Side-chain replacements in a minibinder against a HEPN domain-containing protein

A lone phenylalanine stands out among the arginines and lysines on a helical face of the target, a HEPN domain-containing protein from Glaesserella parasuis. A minibinder of 63 residues is modelled against this face. Every structure and every effect on binding described here comes from computational prediction, and none has been measured.

Target sequence: MIKHTELIERAEILSKQSSEIEWRDSIKHSYYYFYHELNQFLSKHKIDLMDKSYGEHQFAIEKLKSIENRSAKTLARYVQILKDKRVISCYKLDANVSQFQARQQLKECQNAIIKLKELDTLLQEK

Starting binder sequence: SRIAKKLKRLVLKAKNDDEVLDIIAIVRELELDEENEDAMSEKEAEQLRKEIYNIWQAKKAAQ

The predicted pose of the binder on its target:
Amino acid sequence: MIKHTELIERAEILSKQSSEIEWRDSIKHSYYYFYHELNQFLSKHKIDLMDKSYGEHQFAIEKLKSIENRSAKTLARYVQILKDKRVISCYKLDANVSQFQARQQLKECQNAIIKLKELDTLLQEK
Amino acid sequence: SRIAKKLKRLVLKAKNDDEVLDIIAIVRELELDEENEDAMSEKEAEQLRKEIYNIWQAKKAAQ
């Protein structure tokens, strides 16, 4: 059993290494750290959809899009970008993944969490 | 665009990868925030990120 914060800590360490496999793992860990925060947020506010046909990650995106808030819709666009970079890192062996891309993913996942916390505060104030 | 030229000039002043990543984060915000007066399309943002990366790599290679 691990704490989800270990994911972002591991991502930071991996992003400083010298191999593509470590950079790919950094991108994956950065994304999953954010994804767990996103699911906790969606569960806390009881955001759900009647249509259950989506894959797990797409379902989270569609839940965000359903919130009547511009920032939530913007965040949904951000989640799609970060998810796509995780898919490349995990499955596209012929792609070139750089250290710079791993560091970008780490920073963008942290920025997405900031936006998520701002949205969390806004929804609590209602 | 004016904002794109400004951001590329900032890359020339960057001291390290983290400063360039901060500039790229601004490009992401301009892509995602359609209400910003300096908003840009996904295509424009991707092109600008590639240009920023190339400027930074060329600068590092010259040092």
């Amino acid at each position: 059993m691990i704490k989800h914060t270990e994911l972002i800590e591991r991502a930071e360490i991996l992003s400083k290494q010298s191999s593509e496999i470590e950079w790919r793992d950094s991108i994956k860990h950065s994304y999953y750290y954010f994804y767990h925060e996103l699911n906790q947020f969606l569960s806390k506010h009881k955001i759900d959809l009647m249509d259950k046909s989506y894959g797990e990650h797409q379902f989270a995106i569609e839940k965000l899009k359903s919130i009547e808030n511009r920032s939530a819709k913007t965040l949904a666009r951000y989640v799609q970008i970060l998810k796509d970079k995780r898919v490349i890192s995990c499955y596209k062996l012929d792609a070139n993944v750089s250290q710079f891309q791993a560091r970008q993913q780490l920073k963008e996942c942290q920025n997405a969490i900031i936006k998520l916390k701002e949205l969390d505060t806004l929804l609590q104030e209602k | 665009s004016r904002i794109a030229k400004k951001l590329k000039r900032l890359v020339l002043k960057a001291k390290n990868d983290d400063e360039v990543l901060d500039i790229i984060a601004i490009v992401r915000e301009l892509e995602l925030d359609e209400e910003n007066e300096d908003a840009m399309s996904e295509k424009e943002a991707e092109q600008l990120r590639k240009e920023i990366y190339n400027i930074w790599q060329a600068k590092k290679a010259a040092q």

The binder lays its second helix along the site. At one end, its Asp17, Val20, Leu21 and Ile24 gather around the target's Phe100, joined by Tyr53 from the third helix. Further along, binder Arg28 and Leu32 meet target Tyr78, and the following loop reaches target Arg70 and Arg77. Throughout, residues numbered 70 or higher belong to the target and the rest to the binder. Each variant is made from the current lead, the best design so far, and compared with it.

1. Looking at Glu34Asn, the predicted binding verdict is neutral. In the loop after the second helix, Glu34 rests against target Arg70 and forms salt bridges with it and with Arg77. The shorter, uncharged asparagine only grazes Arg77. These salt bridges apparently contribute little, as often happens where water competes for exposed charges. The starting design remains the lead.

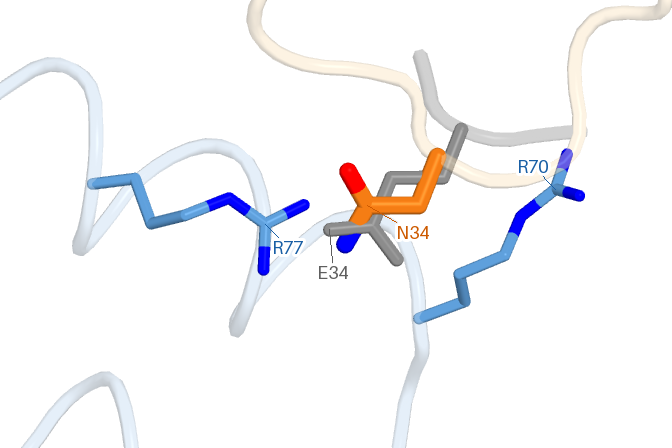
Glu34Asn, with the old side chain in gray, the new one in orange, and target Arg70 and Arg77 in blue. In every panel, a dashed line is a polar contact in that particular model; the text follows the consensus of the predictions, so the two can differ.

2. Introducing Arg28Trp into the binder greatly decreases its predicted affinity for the target. Arg28, on the second helix, lies against target Tyr78, Ile81 and Glu108 and pairs its charge with Glu108. Tryptophan still meets Tyr78 and hydrogen-bonds to Glu108, but gives up the salt bridge and the Ile81 contact, while neighboring contacts rearrange. The missing charge and the rigid ring may both be responsible, and Arg28 stays.

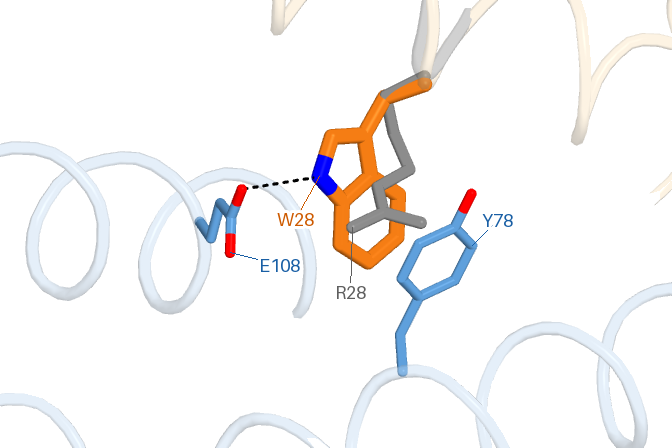
Arg28Trp beside target Tyr78 and Glu108, with the old binder laid onto the new pose.

3. Variant Leu21Lys, assessed against the target, shows a large loss in predicted affinity. Leu21 sits early in the second helix, among target Phe100, Arg103, Gln104 and Lys107. With lysine there, no reliable bound arrangement emerges, so new contacts cannot be read. A likely cause is that a nonpolar anchor has become a positive charge between positive target side chains. The replacement is dropped.

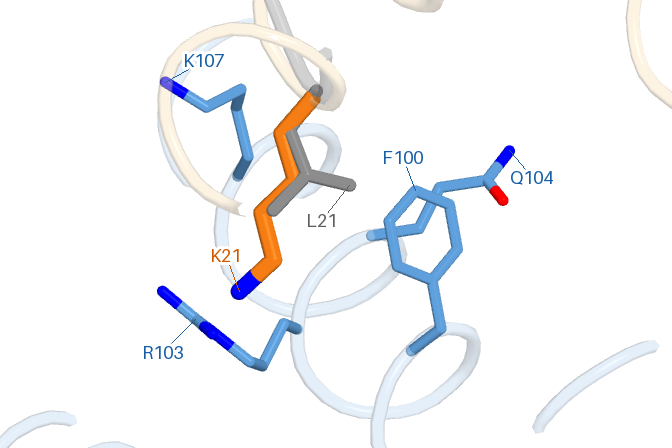
Leu21Lys laid onto the earlier design's pose, among target Phe100, Arg103, Gln104 and Lys107.

4. For Glu34Asp, the computed verdict on binding is neutral. Aspartate keeps the negative charge on a shorter side chain, holding the salt bridge to target Arg70 but no longer reaching Arg77. This again suggests that the charge pair with Arg77 is dispensable, and the lead does not change.

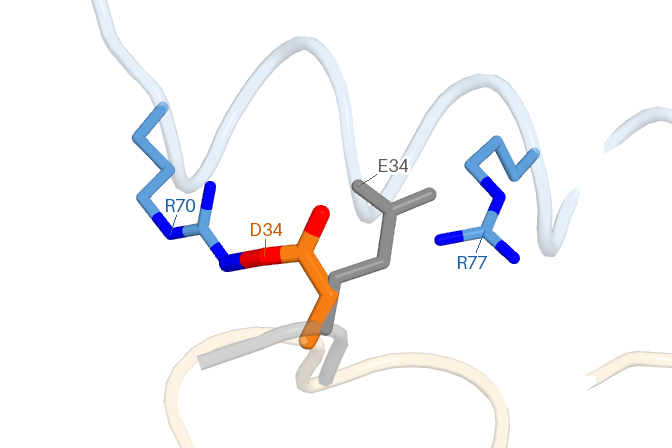
Glu34Asp with target Arg70 and Arg77.

5. Introducing Glu34Trp increases the binder's predicted affinity. The glutamate's salt bridges give way to an indole ring lying against target Arg77, and binder Asp33 now pairs with Arg70. Elsewhere, Arg28 leaves Ile81 and Glu31 loses a backbone hydrogen bond to Arg77. Aromatic rings associate well with arginine, and since removing the charge with asparagine makes no clear difference, the ring is the probable source of the gain. This variant becomes the current lead.

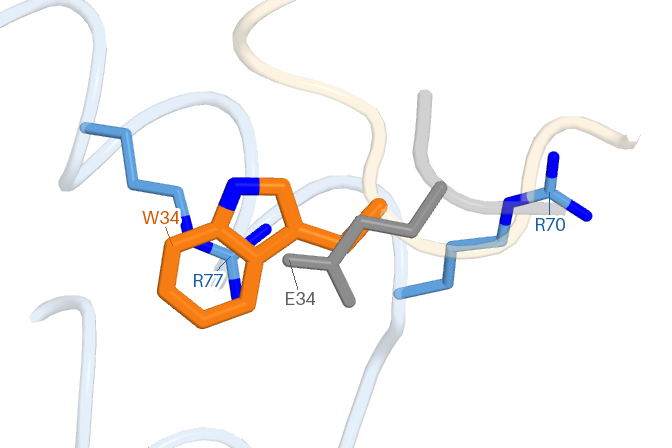
Glu34Trp with target Arg70 and Arg77.

6. Variant Arg28Lys, modelled against the target, shows a large loss in affinity. Lysine touches target Tyr78 and Glu108 and sits near the like charge of Lys85, just as arginine does, but it fails to form the salt bridge with Glu108. Positive charge alone seems insufficient: the position probably needs the reach and hydrogen-bonding geometry of arginine's guanidinium group. Arg28 is retained.

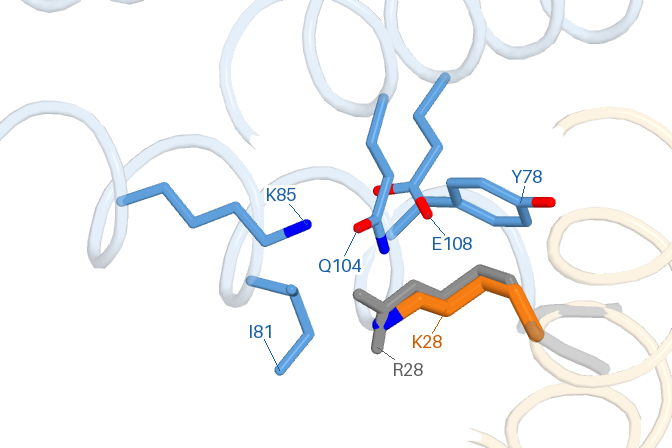
Arg28Lys among target Tyr78, Ile81, Lys85, Gln104 and Glu108.

7. Looking at Lys5Arg, the predicted effect on binding is neutral. Position 5 lies on the first helix, where neither side chain makes lasting contact with the target. Exchanging one positive residue for another away from the interface would be expected to matter little, and the lead keeps its lysine.

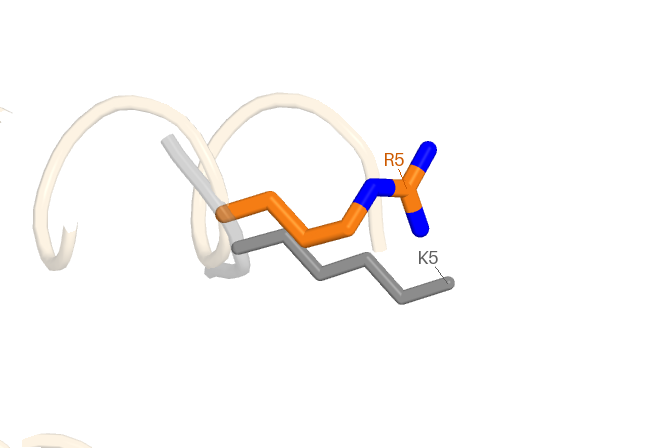
Lys5Arg, with no target residue close enough to be drawn.

8. Introducing Leu32Tyr sharply decreases predicted affinity. At the end of the second helix, Leu32 nestles against target Arg77 and Tyr78 and makes a backbone hydrogen bond to Arg77. Tyrosine abandons Arg77 and spreads across Ser71, Thr74, Leu75, Tyr78 and Lys115. The binder shifts, and although Glu31 finds new partners, the distant salt bridges from Asp17 to Arg103 and from Asp22 to Lys107 break. The ring appears too large to fit without displacing the helix, and it is not kept.

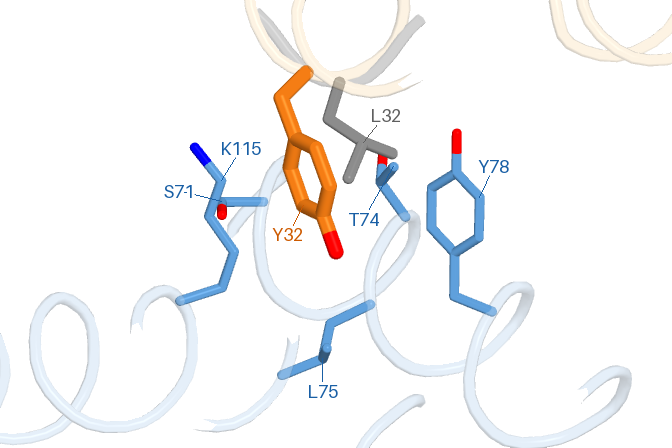
Leu32Tyr among target Ser71, Thr74, Leu75, Tyr78 and Lys115, with the old binder laid onto the new pose.

9. Variant Asp33Gln, set against the target, gives a loss in computed affinity. In the current lead, this loop aspartate forms a salt bridge with target Arg70, whereas glutamine merely brushes Arg77. Arg28 regains its contact with Ile81, but that does not compensate. With position 34 no longer acidic, a negative charge here seems useful, and Asp33 stays.

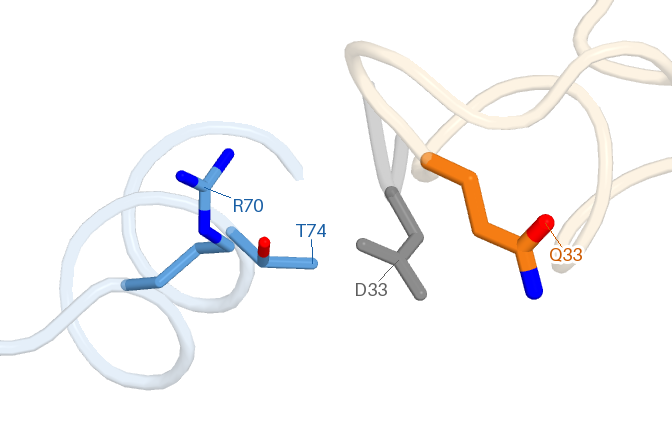
Asp33Gln near target Arg70 and Thr74.

10. For Leu32Phe, the predicted binding verdict is strongly unfavorable. Phenylalanine contacts target Thr74, Leu75, Tyr78 and Lys115, but loses leucine's packing and backbone hydrogen bond with Arg77. Further along the helix, Asp17 parts from Arg103 and Ile24 from Gln104. Because phenylalanine lacks tyrosine's hydroxyl and also fares badly, aromatic bulk is the likely problem in both. The lead is unchanged.

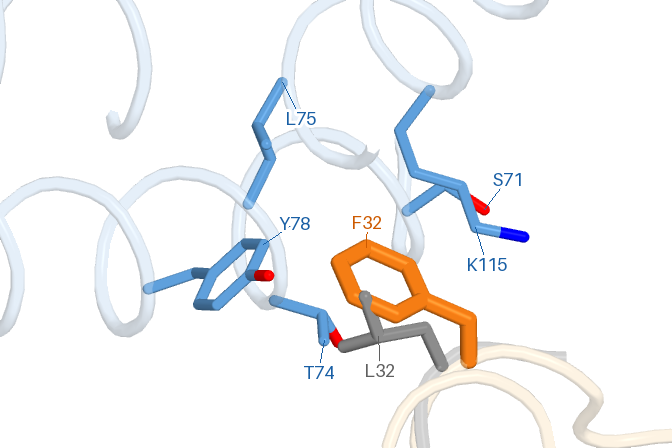
Leu32Phe among target Ser71, Thr74, Leu75, Tyr78 and Lys115, with the old binder laid onto the new pose.

11. Placing Arg28Tyr in the binder greatly lowers its expected affinity. Arginine lies against target Tyr78 and bridges to Glu108, while the tyrosine variant cannot be positioned on the target with any certainty. There are no new contacts to interpret, but the result agrees with tryptophan and lysine in suggesting that arginine's pairing with Glu108 is hard to replace. Arg28 again stays.

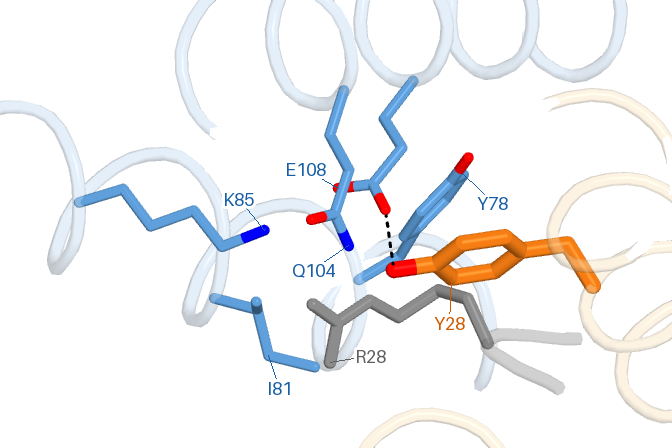
Arg28Tyr with target Tyr78, Ile81, Lys85, Gln104 and Glu108.

12. Variant Glu35Gln shows a loss in predicted affinity for the target. In the lead's loop, Glu35 lies along target Arg70 and forms a salt bridge with it. Glutamine, nearly identical in shape, preserves the packing and offers a hydrogen bond instead, and Arg28 again picks up Ile81. The comparison points to the negative charge itself as the useful feature, so Glu35 remains.

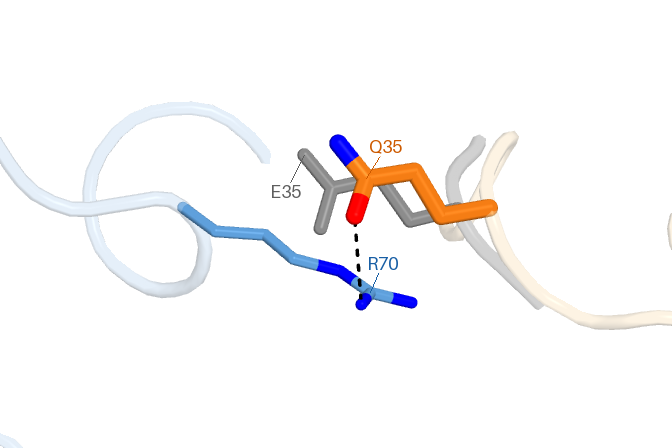
Glu35Gln beside target Arg70.

13. Looking at Ala25Ile, Leu30Ala and Asn36Arg together, the predicted binding verdict is favorable. In the middle of the second helix, Ala25 scarcely reaches target Lys107 and Asn111, whereas isoleucine fits against both and against Glu108. Position 30, on the same helix, has no persistent target contact before or after, and loop position 36 only skims Arg70 in either form. Arg28 also recovers Ile81, and Glu29 gains a hydrogen bond to Asn111. Better filling at position 25 is a plausible explanation, but no variant separates the three replacements, so none can be given the credit. All three pass into the new lead.

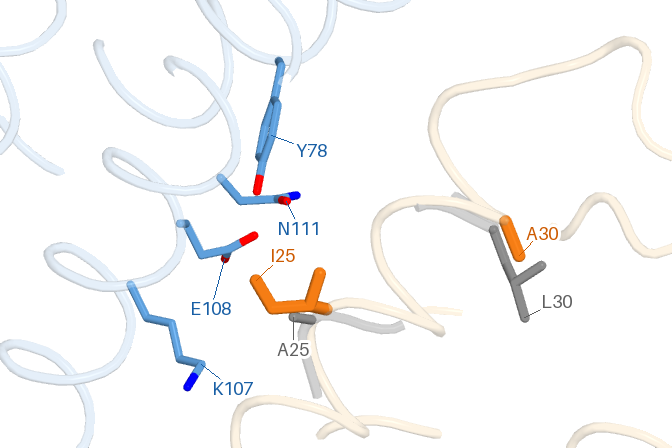
Ala25Ile and Leu30Ala, with target Tyr78, Lys107, Glu108 and Asn111.

14. Introducing Leu32Val leaves predicted affinity essentially unchanged. Valine keeps leucine's contacts with target Arg77 and Tyr78, including the backbone hydrogen bond. Both it and Asp33 now touch Thr74, while Ile25 loses contact with Glu108. Unlike the aromatic rings, a smaller aliphatic side chain seems to fit comfortably, though without clear advantage. The lead keeps Leu32.

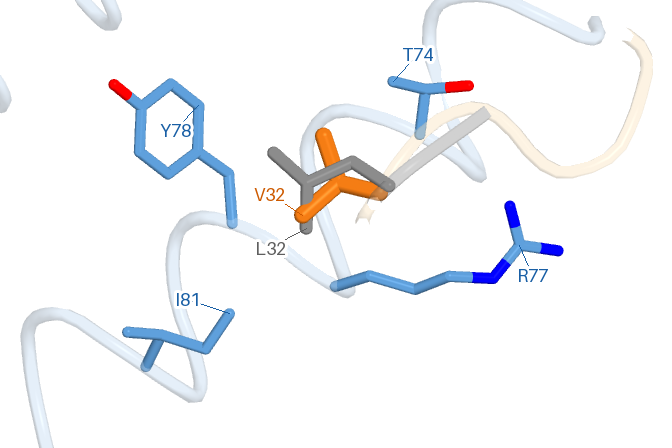
Leu32Val among target Thr74, Arg77, Tyr78 and Ile81.

15. Variant Leu21Ile, assessed against the target, shows a gain in predicted affinity. Isoleucine meets the same target residues as leucine: Phe100, Arg103, Gln104 and Lys107. Nearby, Asp18 settles against Lys107, while Asp17 lets go of Arg103 and Ile24 of Gln104. These contacts do not readily explain the gain, although branching closer to the backbone may suit the shape of the site. This variant becomes the current lead.

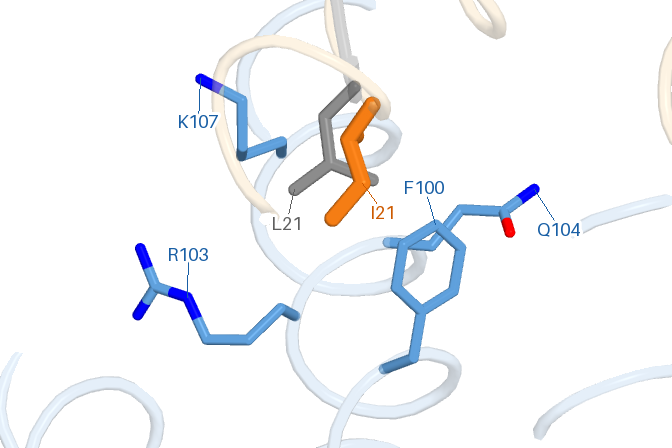
Leu21Ile among target Phe100, Arg103, Gln104 and Lys107.

16. For Asp18Ala, the computed binding verdict is neutral. Near the start of the second helix, Asp18 pairs with target Arg103 and leans on Lys107. Alanine keeps only the Lys107 contact, but Asp17 resumes its salt bridge with Arg103, and binder Trp56 comes against Phe100. The neighboring aspartate may be covering for the lost charge. The replacement is not carried forward.

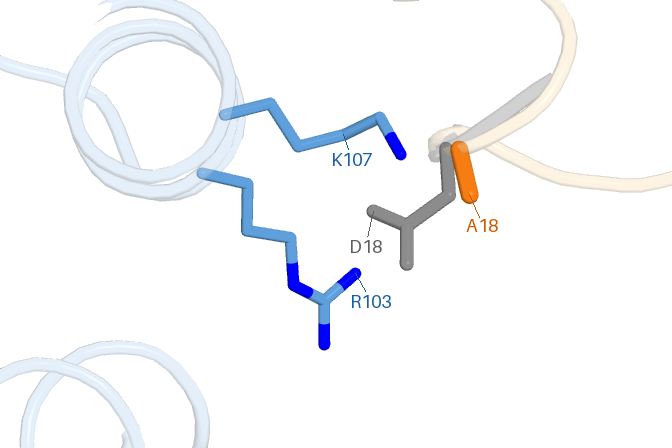
Asp18Ala beside target Arg103 and Lys107.

17. Introducing Glu29Asn into the binder decreases its predicted affinity. From the second helix, Glu29 hydrogen-bonds to target Asn111 and lies against Lys115 in a salt bridge. Asparagine holds only the bond to Asn111. Despite some new contacts around the end of the helix, Leu32 loses its hold on Arg77 and Arg28 its packing against Glu108. Glutamate's length and charge probably help seat this part of the helix, and it stays.

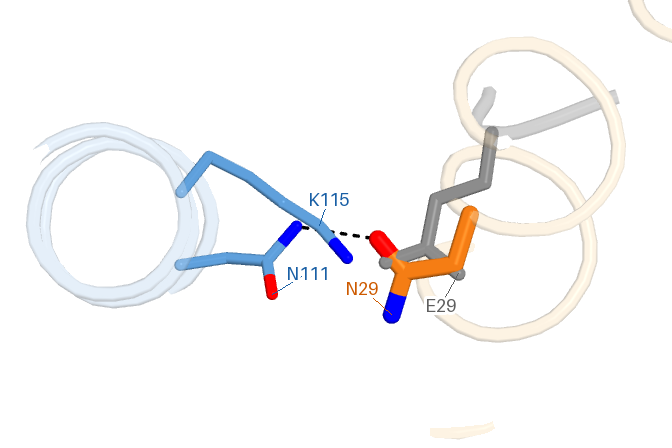
Glu29Asn beside target Asn111 and Lys115.

18. Variant Asp18Gly, modelled against the target, shows no appreciable change in affinity. Glycine gives up the salt bridge with target Arg103 and is left with only a glancing contact to Lys107. As with alanine, Asp17 takes over the pairing with Arg103, which supports the idea that either aspartate can serve. The lead retains Asp18.

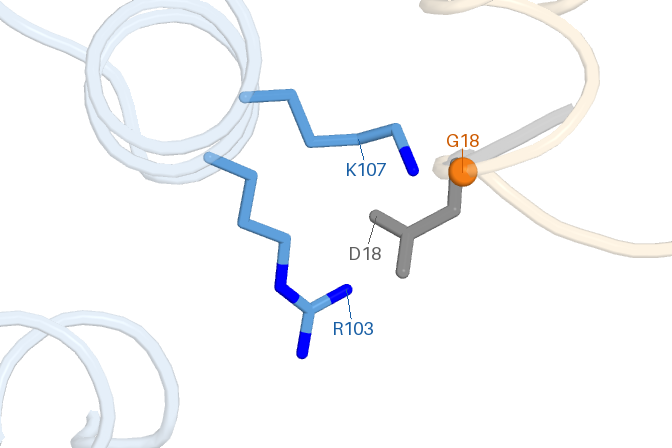
Asp18Gly beside target Arg103 and Lys107.

19. Looking at Leu32Val again, now in the lead that carries Ile21, the predicted binding verdict is neutral. Valine once more preserves the contacts with target Arg77 and Tyr78 and the backbone hydrogen bond, and it and Asp33 add Thr74. The tolerance for valine thus holds in both backgrounds, and Leu32 remains.

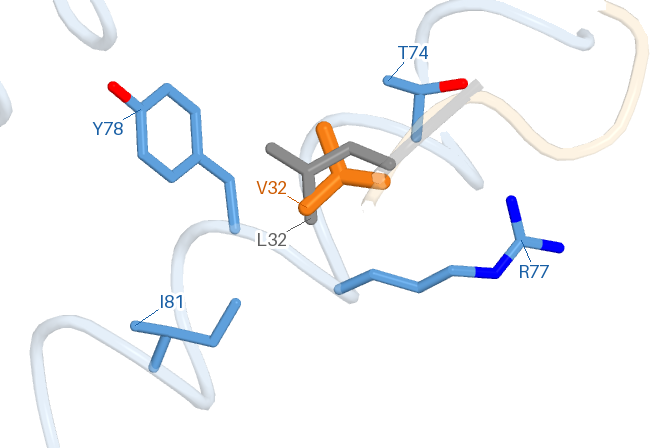
Leu32Val with target Thr74, Arg77, Tyr78 and Ile81.

The best design overall is variant 15, which carries Leu21Ile, Ala25Ile, Leu30Ala, Glu34Trp and Asn36Arg. It is predicted to bind far better than the starting design, and its interface is modelled with confidence.

Final binder sequence: SRIAKKLKRLVLKAKNDDEVIDIIIIVREAELDWEREDAMSEKEAEQLRKEIYNIWQAKKAAQ

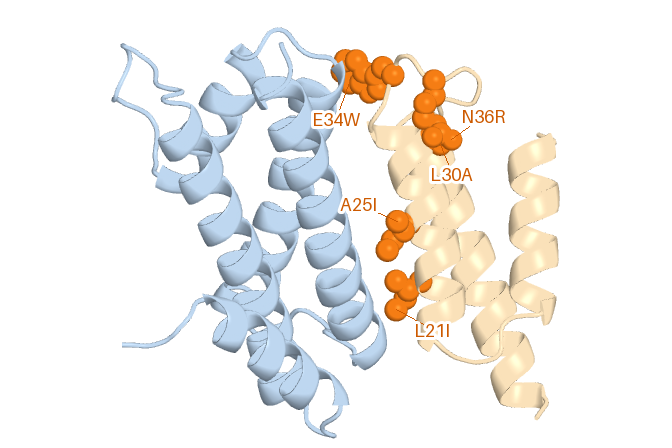
The whole final complex, with the target in pale blue, the binder in pale orange, and the side chains that differ from the start as orange spheres.

Against this target, the predictions favor a helix with closely fitted aliphatic side chains, bordered by acidic ones. Around target Phe100, they prefer isoleucine to leucine at binder position 21 and strongly disfavor lysine. Val20, Ile24 and Tyr53 complete that patch, although they are not varied. Isoleucine at position 25 extends the packing toward target Asn111, with its benefit seen only alongside Leu30Ala and Asn36Arg. Position 28 calls for arginine, lying on target Tyr78 and paired with Glu108, and position 32 for leucine or valine, which preserve the backbone hydrogen bond to Arg77.

At the edges, the predictions favor glutamate at position 29 facing target Lys115, acidic residues at 33 and 35 facing Arg70, and tryptophan at 34 against Arg77. Position 18 tolerates small, uncharged residues when Asp17 is present. The changes to avoid are a positive charge at 21, lysine or an aromatic ring at 28, an aromatic ring at 32, and neutral amides in place of the acids at 29, 33 and 35.